The binder covers a largely helical surface on the Nop domain of nucleolar protein 56 from Schizosaccharomyces pombe, where exposed hydrophobic side chains lie among polar and mostly basic neighbours. The binder is a nanobody, and it reaches this surface with its three binding loops, CDR1 to CDR3, and part of its framework. All structures and outcomes here are computed, not measured.

Target sequence: VAPNLAELIGEMVGARLISHAGSLTNLSKCPASTVQILGAEKALFRALKTRGNTPKYGIIYHSSFIGKAGAKNKGRISRFLANKCSIASRIDNFSDAPTTAFGQVLRRQVEERLNFFDT

Starting nanobody: QVQLQESGGGLVQPGGSLRLSCAASGFTIDYYLMSWVRQAPGEGREWVSSISAITDRRWYADSVKGRFTIARDNVKNTLYLLMDSLKSDDTAVYYCAKTSINPYGDLEVYWGQGTQVTVSS

Co-folded model of the target and the binder:
């Protein structure tokens, strides 16, 4: 169970990230760039072949944050969100007494960064 | 700093086997999508195989399925391509690649210098 990750990005998306990484421990070790593209690996290496657009996100696409960002900022907000997911997963991985308090702060930080990019 | 150094290429007869190695430094390969890409003379680069970060998910181009195997050794921080049943069409420079996304969402690829594989009778 990962209460801070779930608070940040939702239970369903959080569970898919953990499943794709194999465990919460594995997810907690992933760099933000890897978290960003979990689930989009095929698209990433196929971009080398077709010169098509590179993926900016994978499983995290299903979060509401990506949909709210302007097109030119989706990549930057995706990296920011991926970093916060990594932090949340580390907190959940090492917490003895789980709480959602850190997840709430991290979610607010993503919301604030999203608003900053819109100005 | 990211460095990738390929080795193990050479001249081989059709039907033969080779094992390519890619020694990585400056990063831990098990946390990144790692790929093999080849380039035959006068042609563009062709994706060959990839292995997922963390897990054992592996992908192969149709042209090499059943003949090539991608693997990694996280202790040695080394990526491998085991090539069997080699054909003349496999002749190319083979590159190891670390594939990721930069902070702006663009594809970021670090390449090795390549190792030549030549399949001829």
């Amino acid at each position: 169970v990962a209460p801070n990750l779930a608070e940040l990005i939702g239970e369903m998306v959080g569970a898919r990230l953990i499943s794709h990484a194999g465990s919460l421990t594995n997810l907690s070790k992933c760099p933000a760039s890897t978290v960003q593209i979990l689930g989009a690996e095929k698209a990433l290496f196929r971009a080398l072949k077709t010169r098509g657009n590179t993926p900016k996100y994978g499983i995290i696409y299903h979060s509401s944050f990506i949909g709210k960002a302007g097109a030119k900022n989706k990549g930057r907000i995706s990296r920011f969100l991926a970093n916060k997911c990594s932090i949340a997963s580390r907190i959940d991985n090492f917490s003895d007494a789980p709480t959602t308090a850190f997840g709430q702060v991290l979610r607010r930080q993503v919301e604030e960064r999203l608003n900053f990019f819109d100005t | 700093q990211v460095q990738l150094q390929e080795s193990g290429g050479g001249l081989v007869q059709p039907g033969g086997s080779l094992r390519l190695s890619c020694a990585a430094s400056g990063f831990t390969i098990d946390y990144y999508l790692m790929s093999w890409v080849r380039q035959a003379p006068g042609e563009g680069r062709e994706w060959v195989s990839s292995i997922s970060a963390i897990t054992d998910r592996r992908w192969y181009a149709d042209s090499v399925k059943g003949r090539f195997t991608i693997a990694r050794d996280n202790v040695k921080n080394t990526l491998y391509l085991l090539m069997d049943s080699l054909k003349s069409d496999d002749t190319a420079v083979y590159y190891c690649a670390k594939t990721s996304i930069n902070p702006y969402g663009d594809l970021e690829v670090y390449w090795g210098q390549g190792t030549q594989v030549t399949v001829s009778s």

Numbering runs sequentially along each chain and follows no antibody scheme. At the start, the binder's Leu33, Trp47, Ser50 and Trp59 gather around target Phe45, while CDR3 extends from target Leu44 and Leu48 to Arg76 and Arg79. Each step makes one or more swaps in the parent, the best nanobody so far.

What does leucine in place of Ser52 do in CDR2? The modelled interface improves greatly. Serine has no steady partner, whereas leucine rests against target Thr34, probably filling space that the small polar side chain leaves open. Nearby, binder Thr55 gains contact with target Ala21. This variant becomes the parent.

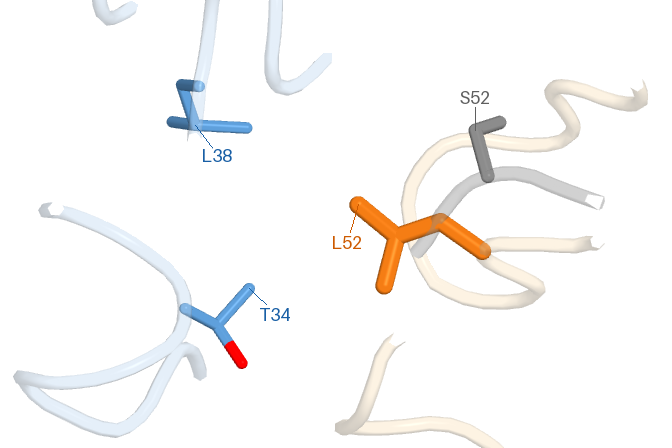
Leucine in place of Ser52 near target Thr34 and Leu38, with the old side chain gray, the new one orange and target residues blue. Throughout, dashed lines are the polar contacts of just the one model drawn; the text counts only contacts that most of the models share.

How does valine in place of Ile101 fare in CDR3? It is predicted to be tolerated, with no gain. The shorter side chain loses target Ile37 but keeps Ser33, Gln36 and the backbone hydrogen bond to Arg79, so isoleucine's extra carbon seems dispensable. The parent stays.

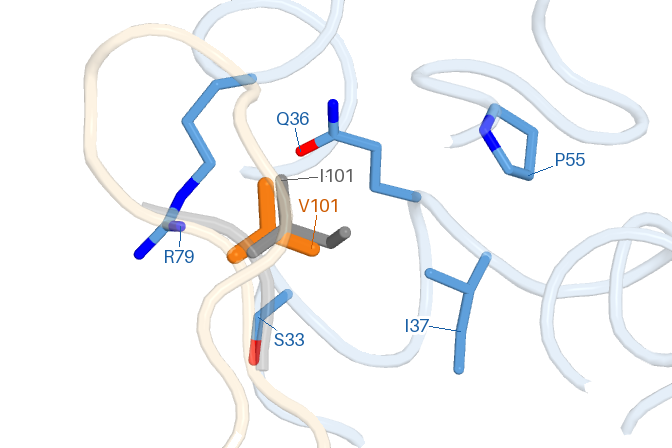
Valine in place of Ile101, with target Ser33, Gln36, Ile37 and Arg79.

What follows from asparagine in place of Trp59 in CDR2, with aspartate in place of Asn102 in CDR3? The pair is expected to reduce affinity and is dropped. Asn59 still touches target Phe45 but no longer Glu41, while Asp102 preserves the backbone hydrogen bond to target Arg79. Losing the broad aromatic ring is a plausible cost, though this step cannot separate the swaps.

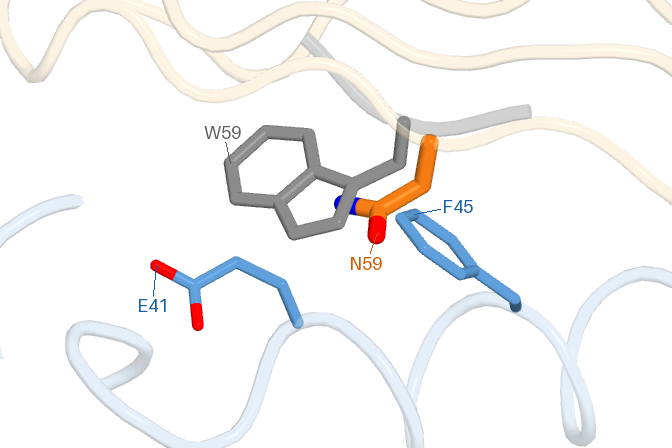
Asparagine in place of Trp59, beside target Glu41 and Phe45.

What if CDR3 takes proline in place of Thr99, valine in place of Ile101 and aspartate in place of Tyr104? The predicted effect is neutral, and the parent is retained. Proline adds target Leu48 to the existing Leu44 contact, valine trades target Ser33 and Ile37 for Thr54, and aspartate only grazes target Arg76, against which tyrosine lies. Small gains and losses may cancel.

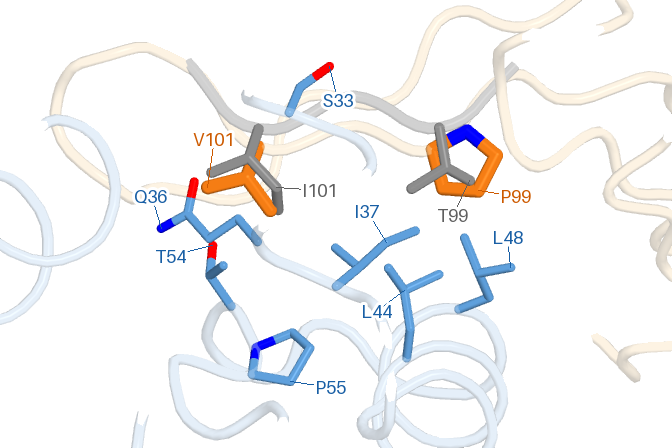
Valine in place of Ile101 and proline in place of Thr99, with target Gln36, Leu44, Leu48 and Thr54.

What is the effect of glutamine in place of Arg57 in CDR2? The variant comes out behind in the prediction. Arginine makes a hydrogen bond to target His20 and a salt bridge to Glu41. Glutamine, shorter and uncharged, hardly reaches either, which probably explains the setback. Arg57 stays.

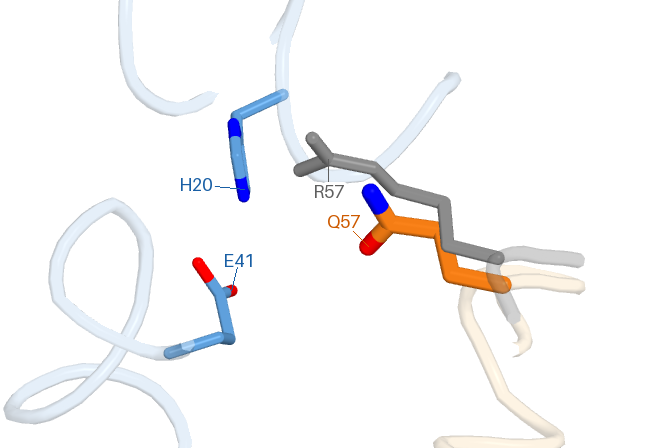
Glutamine in place of Arg57, near target His20 and Glu41.

How does aspartate in place of Tyr104 behave alone? It comes out level in the prediction and is not kept. Aspartate maintains contact with target Arg76 and adds a hydrogen bond between their backbones. Elsewhere, binder Arg57 loses its hydrogen bond to target His20 and binder Leu107 leaves target Thr54, perhaps offsetting that addition.

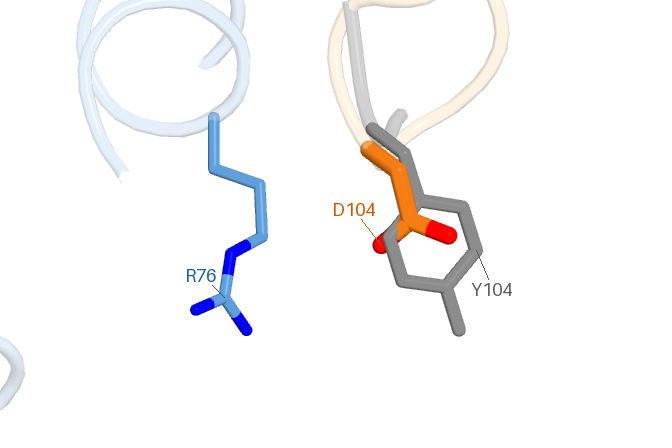
Aspartate in place of Tyr104, beside target Arg76.

What happens with a swap in each loop: threonine in place of Tyr31, histidine in place of Ile54 and threonine in place of Tyr104? The modelled interface deteriorates sharply, and the parent stands. Thr31 keeps tyrosine's contacts with target Pro31 and Thr34, and His54 stays against target Asn26, Lys29 and Cys30, but Thr104 scarcely meets target Arg76. The binder's Tyr32, Leu33 and Leu52 also lose target Pro31, Leu44 and Thr34, respectively. This suggests a wider loosening that cannot be assigned to one swap.

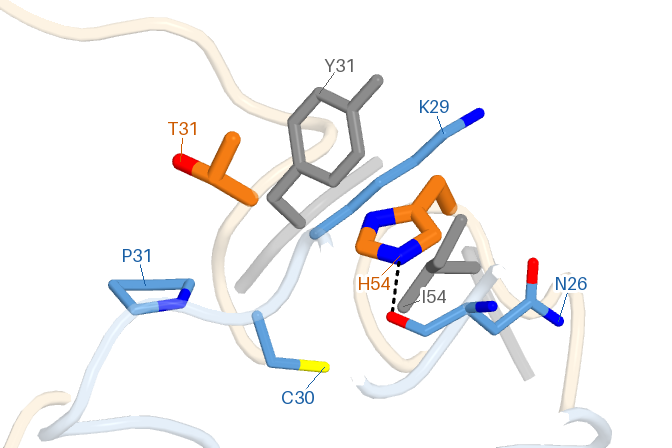
Histidine in place of Ile54 and threonine in place of Tyr31, with target Asn26, Lys29, Cys30 and Pro31.

And isoleucine in place of Thr55 in CDR2, together with valine in place of Ile101? This pair is expected to enhance affinity, and both swaps enter the parent. Ile55 touches target Ala21 as threonine does, while Val101 keeps target Ser33 and Gln36 but loses Ile37 and the bond to Arg79. Because valine alone is neutral in the same background, the gain points to Ile55. A wholly nonpolar side chain may suit alanine's methyl group better than one bearing a hydroxyl.

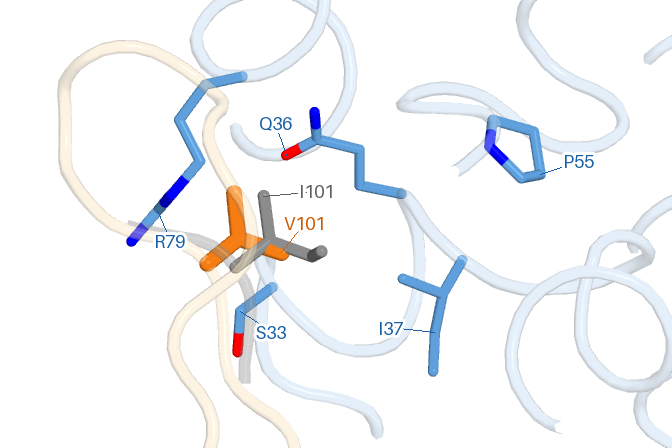
Valine in place of Ile101, among target Ser33, Gln36, Ile37, Pro55 and Arg79.

Where does leucine in place of Val101 lead? The modelled interface holds steady, so valine remains. Leucine gives up target Ser33, keeps Gln36, reaches Ile37 and Thr54, and restores the backbone hydrogen bond to Arg79. This position appears to accept valine, leucine and isoleucine about equally.

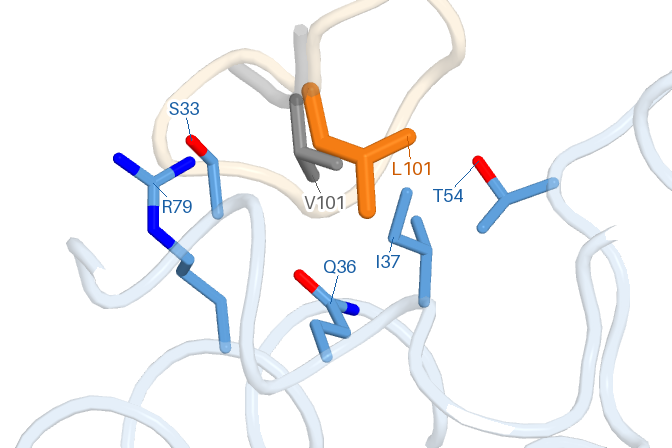
Leucine in place of Val101, with target Ser33, Gln36, Ile37, Thr54 and Arg79.

How does CDR2 respond to leucine in place of Ile54 and alanine in place of Trp59? The predicted effect is negative, and neither is kept. Leu54 shifts from target Lys29 to Asn26 and Cys30. Ala59 retains target Phe45 but loses Glu41, and binder Trp47 also slips off Phe45. Thinner cover around that aromatic ring could be responsible, although the swap at 54 may contribute.

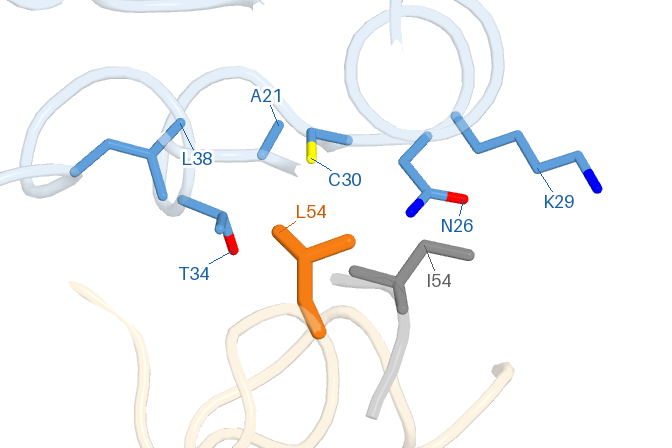
Leucine in place of Ile54, near target Asn26, Lys29 and Cys30.

What comes of asparagine in place of Trp59 when CDR3 also has tryptophan in place of Gly105? The combination is predicted to be damaging and is set aside. Glycine hardly engages the target, whereas Trp105 spreads over a patch including target Gln36, Ile37 and Tyr57 and forms hydrogen bonds to Ser78 and the Lys56 backbone. However, Asn59 again loses target Glu41, and binder Val101 loses target Gln36. A broad new contact does not guarantee a better prediction, and the effect of Trp105 alone remains unknown.

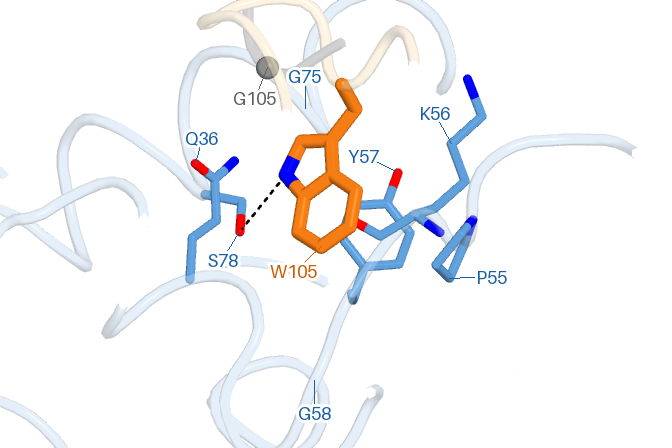
Tryptophan in place of Gly105, with target Gln36, Pro55, Lys56, Tyr57 and Ser78.

What does glutamine in place of Arg57 do in the present parent? It is again expected to reduce affinity, so arginine stays. Here arginine lies against target His20 and donates a hydrogen bond to its backbone, while glutamine makes only glancing contact. This parent shows no salt bridge from Arg57 to target Glu41, which suggests that reaching His20 matters in itself.

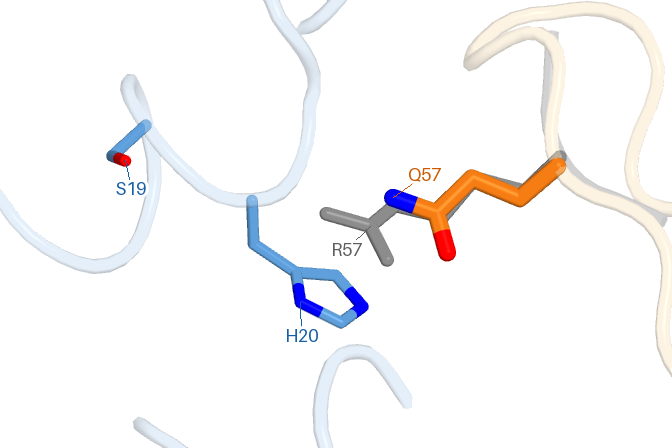
Glutamine in place of Arg57, beside target Ser19 and His20.

What about valine in place of Ile54, tyrosine in place of Pro103 and aspartate in place of Tyr104? The set is predicted to be advantageous and is carried forward. Val54 touches target Cys30 as well as Lys29. Tyr103, like proline, only brushes the target, and Asp104 forms a salt bridge with target Arg76. An acid suits this basic patch, but Asp104 alone is neutral in an earlier parent, so the credit belongs to the combination.

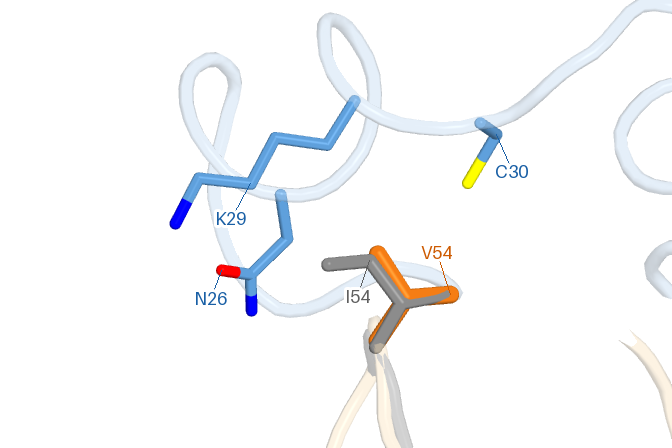
Valine in place of Ile54, with target Asn26, Lys29 and Cys30.

How does aspartate in place of Val109 work out in CDR3? It is predicted to be tolerated, leaving the parent unchanged. Aspartate keeps the contact with target Leu48 and gains a salt bridge to Arg51, but the bridge from binder Asp104 to target Arg76 disappears. One charge pair may simply be traded for another.

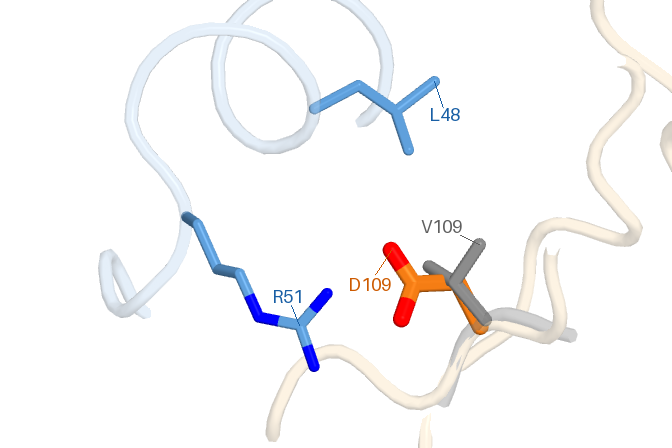
Aspartate in place of Val109, near target Leu48 and Arg51.

What changes with isoleucine in place of Leu33 in CDR1? The modelled interface deteriorates, and leucine is retained. Both isomers touch target Ile37 and Phe45, but isoleucine meets the charged Glu41 instead of the hydrophobic Leu44. Binder Trp111 also loses target Leu48. Branching closer to the backbone may fit this patch less well, even at identical size.

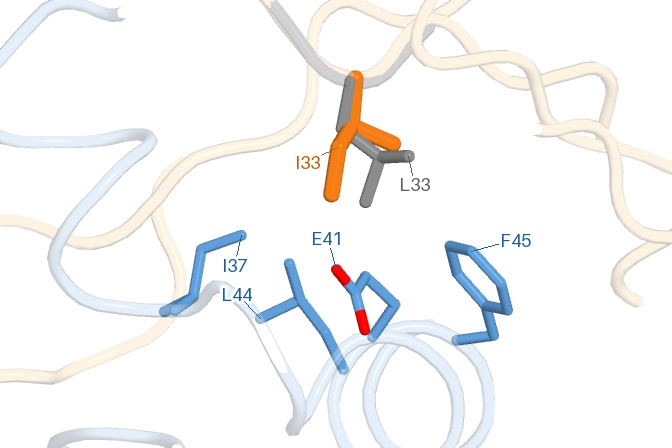
Isoleucine in place of Leu33, among target Ile37, Glu41, Leu44 and Phe45.

How does tyrosine in place of Arg57 compare with the parent? The two come out about even in the prediction, and arginine stays. Tyrosine loses the hydrogen bond to the backbone of target His20 but still leans on that residue. A large side chain that maintains this contact can apparently serve without a positive charge.

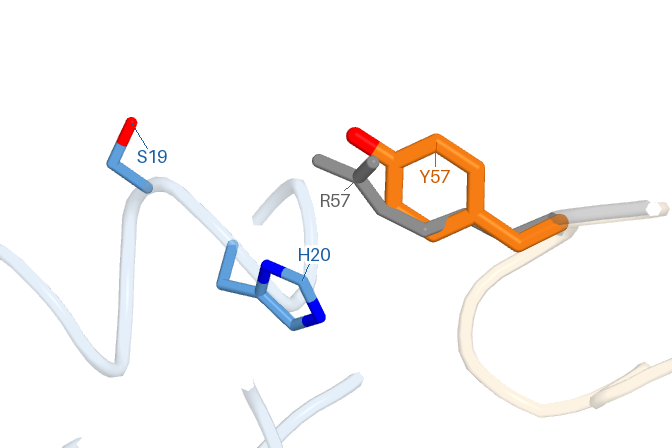
Tyrosine in place of Arg57, next to target Ser19 and His20.

What results from glutamine in place of Arg57, proline in place of Thr99 and aspartate in place of Tyr103? The predicted effect is neutral, and none is adopted. Gln57 again all but loses target His20, and Pro99 moves from target Leu44 to Leu48. Unlike the loosely placed tyrosine, Asp103 forms a salt bridge with target Arg79 and a backbone hydrogen bond with Arg76. Since glutamine alone is unfavorable in earlier parents, its companions may be compensating.

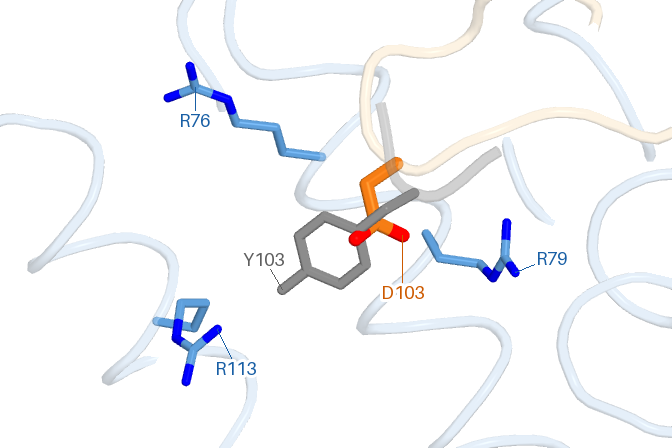
Aspartate in place of Tyr103, with target Arg76, Arg79 and Arg113.

What does tryptophan in place of Ile55 bring? It is predicted to be severely damaging, and isoleucine stays. The ring extends beyond target Ala21 to Asn26, Cys30, Thr34 and Leu38, with a hydrogen bond to the Asn26 backbone. Meanwhile, binder Val54 loses target Cys30, and binder Arg57 no longer rests on target His20. The bulk may displace its neighbours, though the contacts alone do not explain so large a drop.

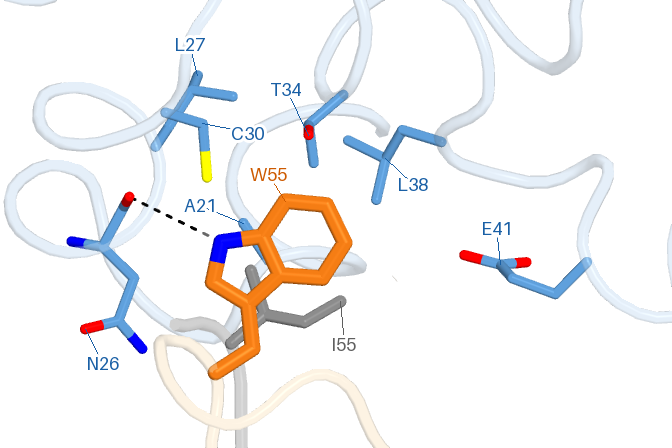
Tryptophan in place of Ile55, among target Ala21, Asn26, Cys30, Thr34 and Leu38.

How do glutamate in place of Val54 in CDR2 and lysine in place of Leu107 in CDR3 fare together? They come out far behind in the prediction and are not kept. In the parent, Val54 sits against target Lys29 and Cys30, and Leu107 against target Thr54. The variant cannot be placed reliably on the target, so its contacts are unknown. The cost of partly burying new charges is one possible cause.

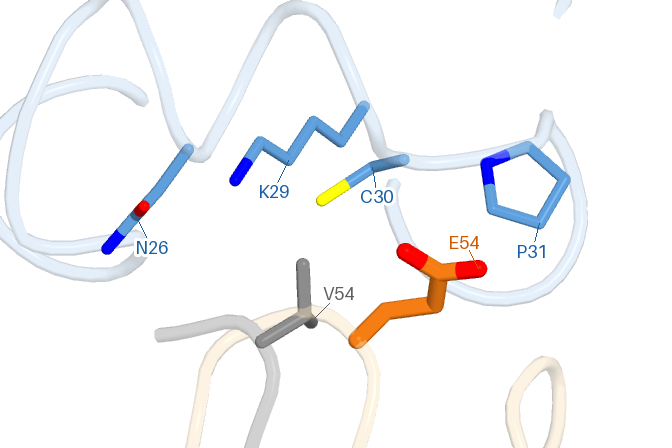
Glutamate in place of Val54, with target Asn26, Lys29, Cys30 and Pro31.

The best design overall carries Leu52, Val54, Ile55, Val101, Tyr103 and Asp104. It comes out far ahead of the start in the prediction, and its interface is modelled with confidence.

Its sequence: QVQLQESGGGLVQPGGSLRLSCAASGFTIDYYLMSWVRQAPGEGREWVSSILAVIDRRWYADSVKGRFTIARDNVKNTLYLLMDSLKSDDTAVYYCAKTSVNYDGDLEVYWGQGTQVTVSS

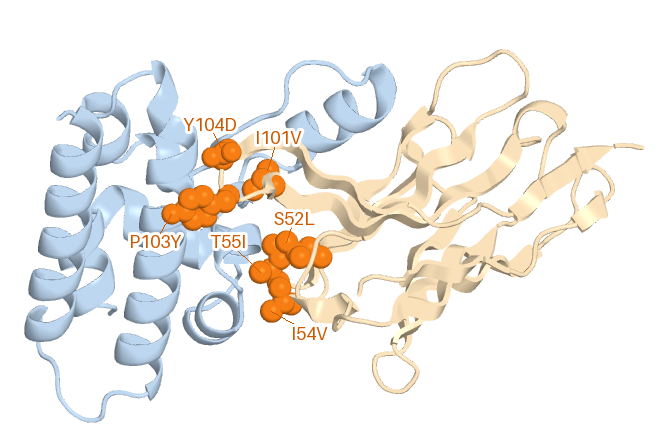
The whole final complex, with the target pale blue, the binder pale orange and the side chains that differ from the start as orange spheres.

For this target, the predictions favor well-fitted nonpolar cover over its Ile37, Leu44, Phe45 and Leu48. The binder supplies this through Leu33, Trp47 and Trp59, with Val37, Val109 and Trp111 alongside. Leucine is preferred to isoleucine at 33, and every variant lacking Trp59 falls behind, though each also carries another swap. In CDR2, they favor medium or small aliphatic side chains: Leu52 against target Thr34, Ile55 against target Ala21 and, less certainly, Val54 against target Lys29 and Cys30. Binder position 57 does best with a side chain that reaches target His20, such as arginine or tyrosine.

CDR3 has more latitude in the predictions. Its backbone at 101 and 102 bonds to target Arg79, and several aliphatic side chains serve at 101. Binder Asp104 and Asp106 pair with target Arg76 and Lys56, although a new salt bridge does not by itself ensure a gain. The binder choices to avoid are tryptophan at 55, glutamine alone at 57, small side chains at 59, the combination of Thr31, His54 and Thr104, and charges introduced together at 54 and 107.